The target is an acyl-CoA thioesterase from Paracoccaceae.

Target sequence: MNDANWPGPDSRPAILTVARPAEAGRGNTVFGGWIMAQFDHAAGRAGRGIAGQCVIRAVQEMQFHAALPVGSDFAVHAREISRGRTSFTLELVGLANPDHAPVLIATARFIMVAIDEQGGPRALVA

Starting binder sequence: SEIEEEVEKFEREMRKLMEKYPDGDRSFSLSFDPETGSLSFRYSAKNSSSDFEREFARIYRRFARRIEERRR

All structures and outcomes here are computed rather than measured, so every statement about binding is a prediction.

The first round changes the binder's E to D at position 4 and Y to R at position 60. E4, on the first helix, forms a salt bridge with target R26. Y60, on the second, contacts target M36, M62 and F110 and hydrogen-bonds to the M36 backbone. The variant scores below the starting design and has no reliable docked position. A charge probably suits Y60's greasy surroundings poorly, though the shorter D4 could also contribute.

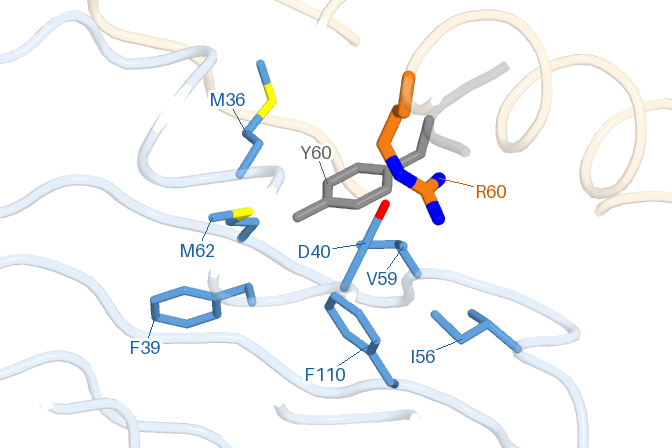
Y to R at position 60 near target M36, M62 and F110, with the old side chain gray, the new one orange and target residues blue. Only one of the repeated predictions is pictured each time, with dashes for its possible hydrogen bonds; the text follows the consensus of the predictions, so the two can differ.

The next round tries R to Y at position 42 and Y to A at position 60. Binder R42, on the second strand, only grazes target M62 and Q63, while Y60 lies against them in part, meeting M62 along with M36 and F110. The pair underperforms in silico, again without a trustworthy placement. Alanine plausibly leaves the ring's space empty.

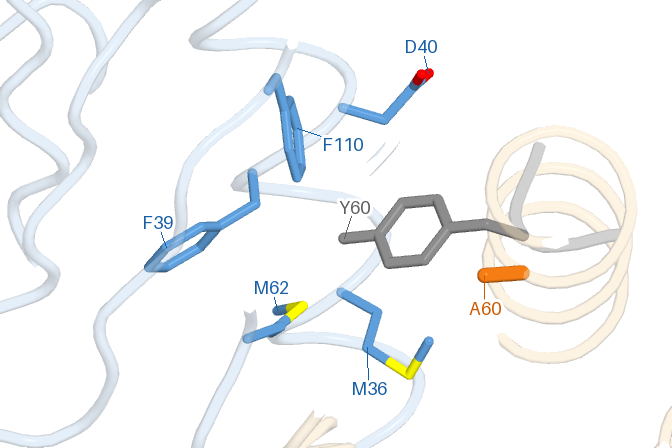
Y to A at position 60, overlaid on the earlier pose near target M36, M62 and F110.

Round three pairs A to Y at position 45 with Y to L at position 60. Binder A45 makes a backbone hydrogen bond with target Q60, and Y60 has the contacts already described. The combination is predicted to be damaging, and its binding mode is uncertain. Leucine is hydrophobic but cannot supply tyrosine's hydroxyl. These rounds suggest that Y60 matters, although none changes it alone.

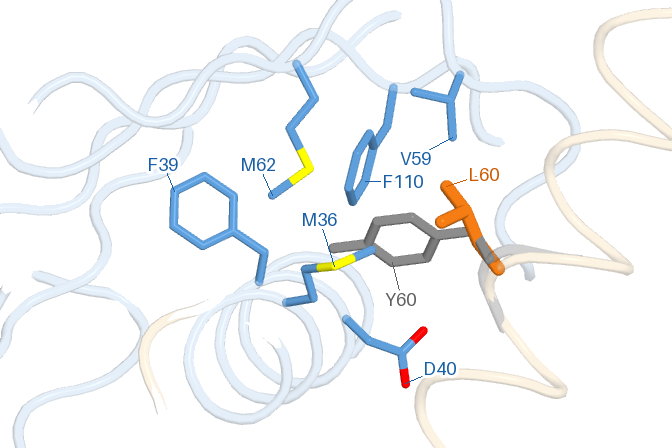
Y to L at position 60, overlaid on the earlier pose near target M36, V59, M62 and F110.

E to F at position 53 replaces a residue on the binder's second helix that rests against target A58. The mutant scores below the incumbent and cannot be placed with confidence. A bulky ring may fit badly here, or the acid may be useful near target R57.

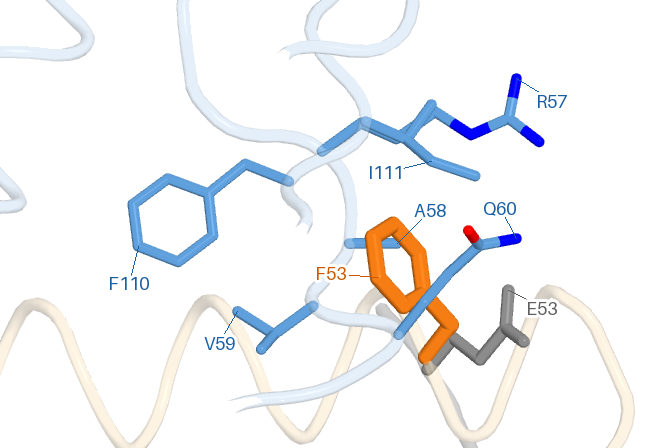
E to F at position 53, overlaid on the earlier pose near target R57 and A58.

Round five makes F to E at position 41. Binder F41, on the second strand, touches target M62 and F64 and pairs with the F64 backbone. The mutant is predicted to bind worse, and no dependable complex emerges. Burying a carboxylate against these nonpolar residues is probably costly.

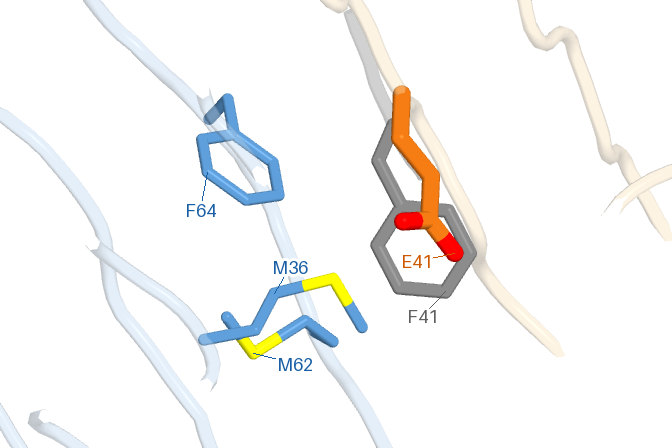
F to E at position 41, with target M36, M62 and F64.

Next come F to W at position 32 and L to M at position 39, on the binder's first and second strands. F32 contacts target F31, and L39 contacts target G32 and F64. This variant scores far above the incumbent and replaces it. W32 stays against F31, while M39 keeps leucine's partners and also reaches F31. A broader ring and a flexible chain may together enclose that phenylalanine more fully, but their shares cannot be separated.

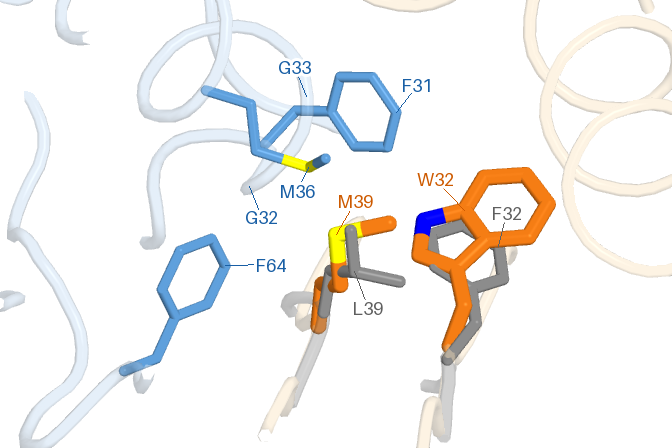
F to W at position 32 and L to M at position 39, around target F31, G32 and F64.

Round seven changes F to N at position 56, where the binder's second helix leans on target V59. The mutation is predicted to be advantageous and is carried forward. N56 hydrogen-bonds to the V59 backbone, while binder Y43 loses its own bond there. Binder F41 gains target M36, and binder A57 shifts from target A58 to I56 and R57. A small amide likely suits this exposed strand edge and may let the helix settle.

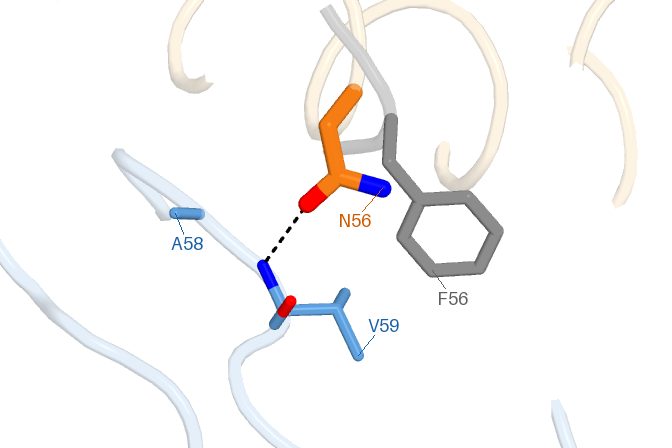
F to N at position 56, beside target A58 and V59.

Two mutations on the binder's second helix follow: F to Y at position 63 and R to K at position 71. F63 lies against target G33 and M36, and R71 against target E23. The pair scores far below the incumbent. Y63 keeps the same partners, K71 hardly reaches E23, and binder Y43 regains its bond to V59. A hydroxyl may be unwelcome in the nonpolar site, but the contacts do not explain so large a drop.

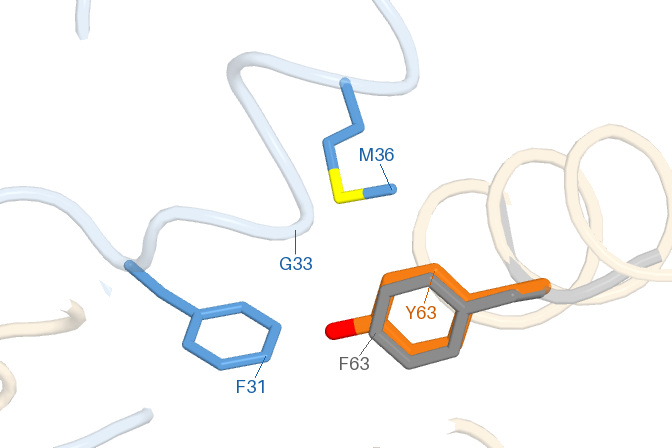
F to Y at position 63, near target F31, G33 and M36.

Round nine combines M to T at position 39, Y to M at position 43 and I to L at position 67. Binder M39 touches target G32 and F64; Y43 spans target V59, Q60 and E61 and pairs with the M62 backbone; I67 meets target F31 and G33. The variant underperforms in silico. T39 adds a hydrogen bond to the G32 backbone and L67 keeps its partners, but M43 gives up Q60 and E61. Reduced coverage of the target strand is one plausible cause.

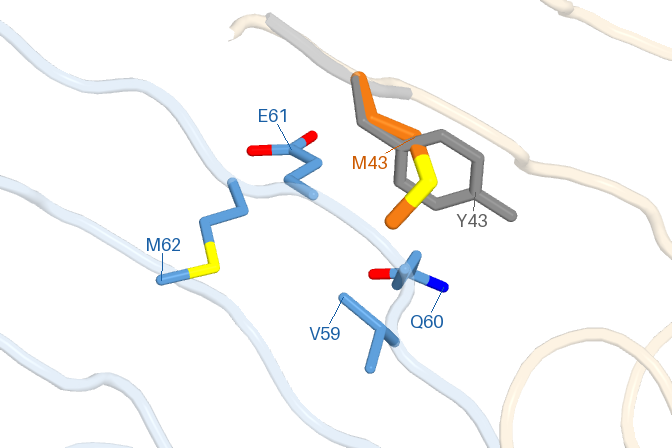
Y to M at position 43, along target V59, Q60, E61 and M62.

The tenth round makes E to R at position 19 and R to L at position 71. Binder E19, on the first helix, has no lasting contact with the target, and R71 rests on target E23. The result outperforms the incumbent in silico and takes its place. R19 stays clear, while L71 touches target E23, F31 and W34. Binder V7 and I67 lose F31, and Y43 recovers its bond to V59. Leucine against the aromatic rings is the likelier source of the gain, though it is not isolated.

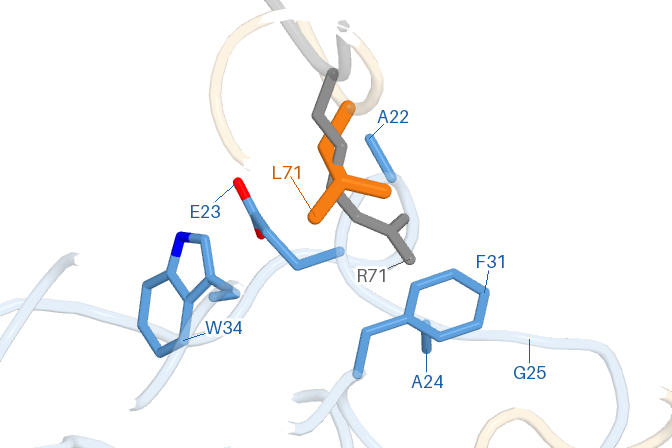
R to L at position 71, near target E23, F31 and W34.

S to Y at position 44 then accompanies A to T at position 57. Binder S44, on the second strand, skims target Q60 and E61, and helical A57 sits against target I56 and R57. The variant is predicted to bind worse. Y44 meets E61 and T57 hydrogen-bonds to the R57 backbone, but binder N56 loses its bond to V59 and binder R61 loses target I56. The branched threonine may push the helix out of position.

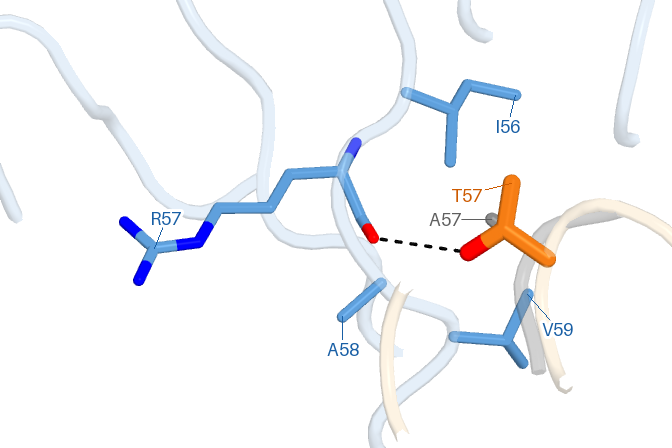
A to T at position 57, beside target I56, R57, A58 and V59.

Round twelve tests S to T at position 44 and L to N at position 71. Binder S44 only brushes the target, whereas L71 contacts target E23, F31 and W34. The pair scores below the incumbent. T44 touches target E61, and binder V7 and I67 return to F31, but N71 is only faintly in touch with E23 and W34. Losing hydrophobic contact at the helix end is the probable cost.

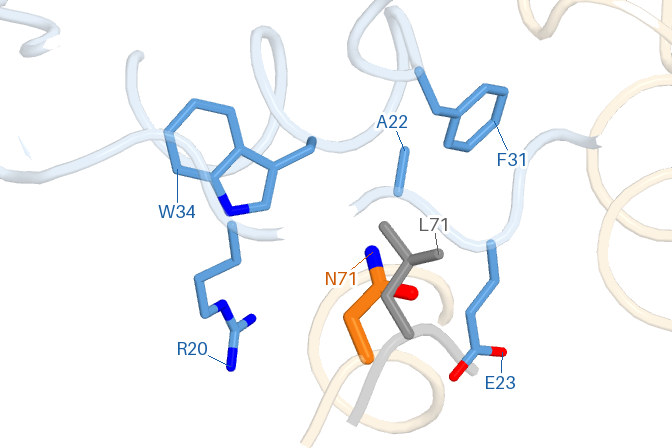
L to N at position 71, near target E23, F31 and W34.

The following round makes E to K at position 11 and G to M at position 37. Binder E11, on the first helix, makes no persistent target contact, and G37, at the start of the second strand, grazes target V30, F31 and G32. The pair is predicted to bind better and becomes the incumbent. K11 remains out of contact, while M37 reaches target A24, G25 and F31. Binder V7, M39 and I67 also regain F31. Methionine probably fills space that glycine leaves open, although the charge reversal may contribute.

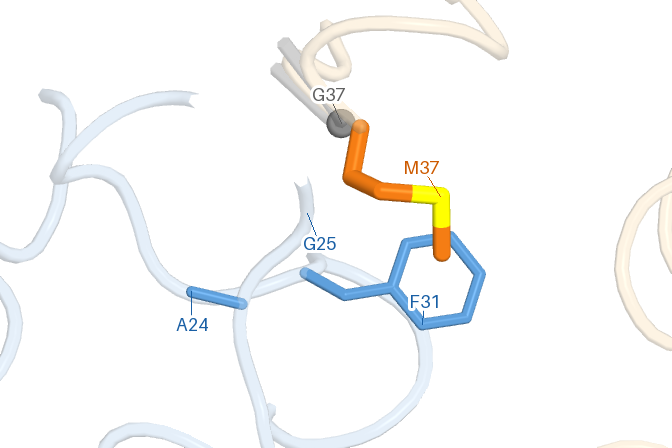
G to M at position 37, with target A24, G25 and F31.

Round fourteen changes F to L at position 41 and Y to F at position 43. Binder F41 contacts target M36, M62 and F64, while Y43 covers target V59, Q60 and E61 and hydrogen-bonds to the V59 backbone. The mutations are predicted to be tolerated, scoring about level with the incumbent, which stays. Both residues keep their packing and backbone pairing, and only the hydroxyl's bond disappears. Position 41 seems to need hydrophobicity more than aromaticity, and position 43 its ring more than its hydroxyl.

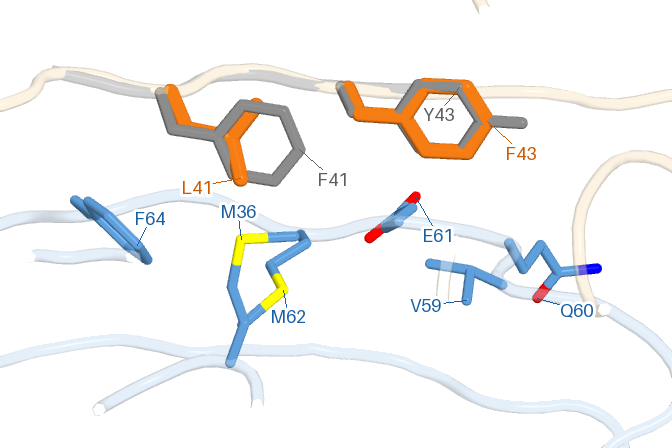
F to L at position 41 and Y to F at position 43, near target M36, V59, M62 and F64.

S to E at position 50 alters a residue early in the binder's second helix that lightly touches target R57. The score is essentially unchanged, and the mutation is not kept. E50 is just as marginal a contact, so the opposite charges apparently gain little from each other.

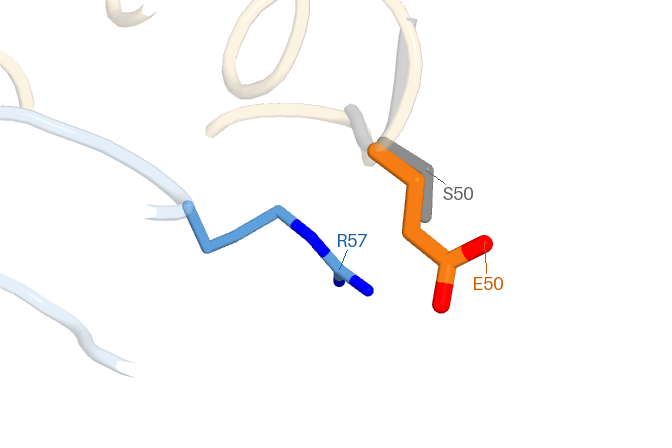
S to E at position 50, near target R57.

Round sixteen brings M to I at position 18, F to Y at position 52 and A to V at position 64. Binder M18 and F52, on the first and second helices, have no sustained target contacts, while A64 touches target A37. The variant scores above the incumbent and is adopted. I18 and Y52 stay off the target, V64 contacts target M36, A37 and D40, and binder L71 loses E23. Valine likely fits more snugly against the target helix, though the other mutations could act through the binder's fold.

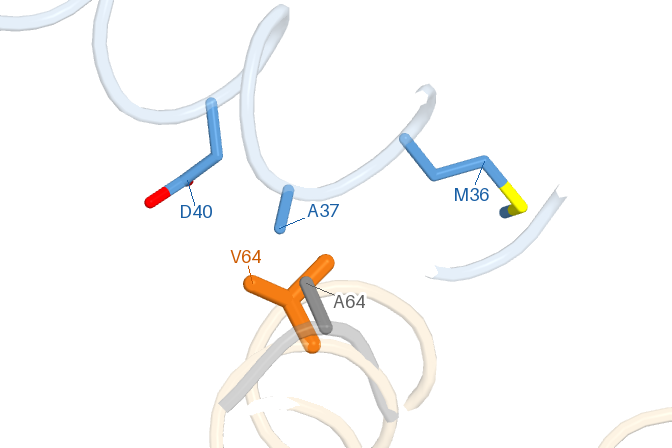
A to V at position 64, against target M36, A37 and D40.

That design is the best overall, scoring far above the start with a confidently modelled interface.

Final binder sequence: SEIEEEVEKFKREMRKLIRKYPDGDRSFSLSWDPETMSMSFRYSAKNSSSDYERENARIYRRFVRRIEERLR

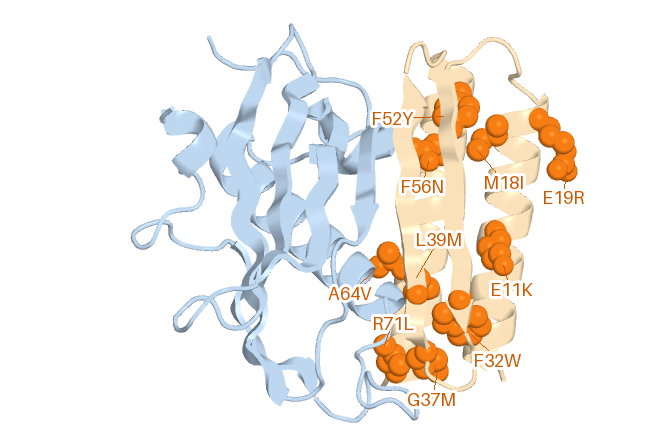
The final complex, with the target pale blue, the binder pale orange and side chains that differ from the start shown as orange spheres.

The predictions favor a binder that surrounds target F31 with hydrophobic side chains, here I3, V7, W32, M37, M39 and I67, with L71 against nearby target W34. They also favor backbone pairing of binder positions 41, 43 and 45 with target F64, M62 and Q60, with F or L at 41 and an aromatic ring at 43.

On the binder's second helix, the preferred set is Y60, F63 and V64 around target M36, a small A57, and N56 bonding to the target V59 backbone. Binder E53 and E68 add polar contacts with target R57 and H41.

The predictions argue against an acid at binder position 41 and a bulky aromatic at 53. On the weaker evidence of combined mutations, they also discourage replacing Y60, adding a hydroxyl at 57 or 63, and putting a polar residue at 71.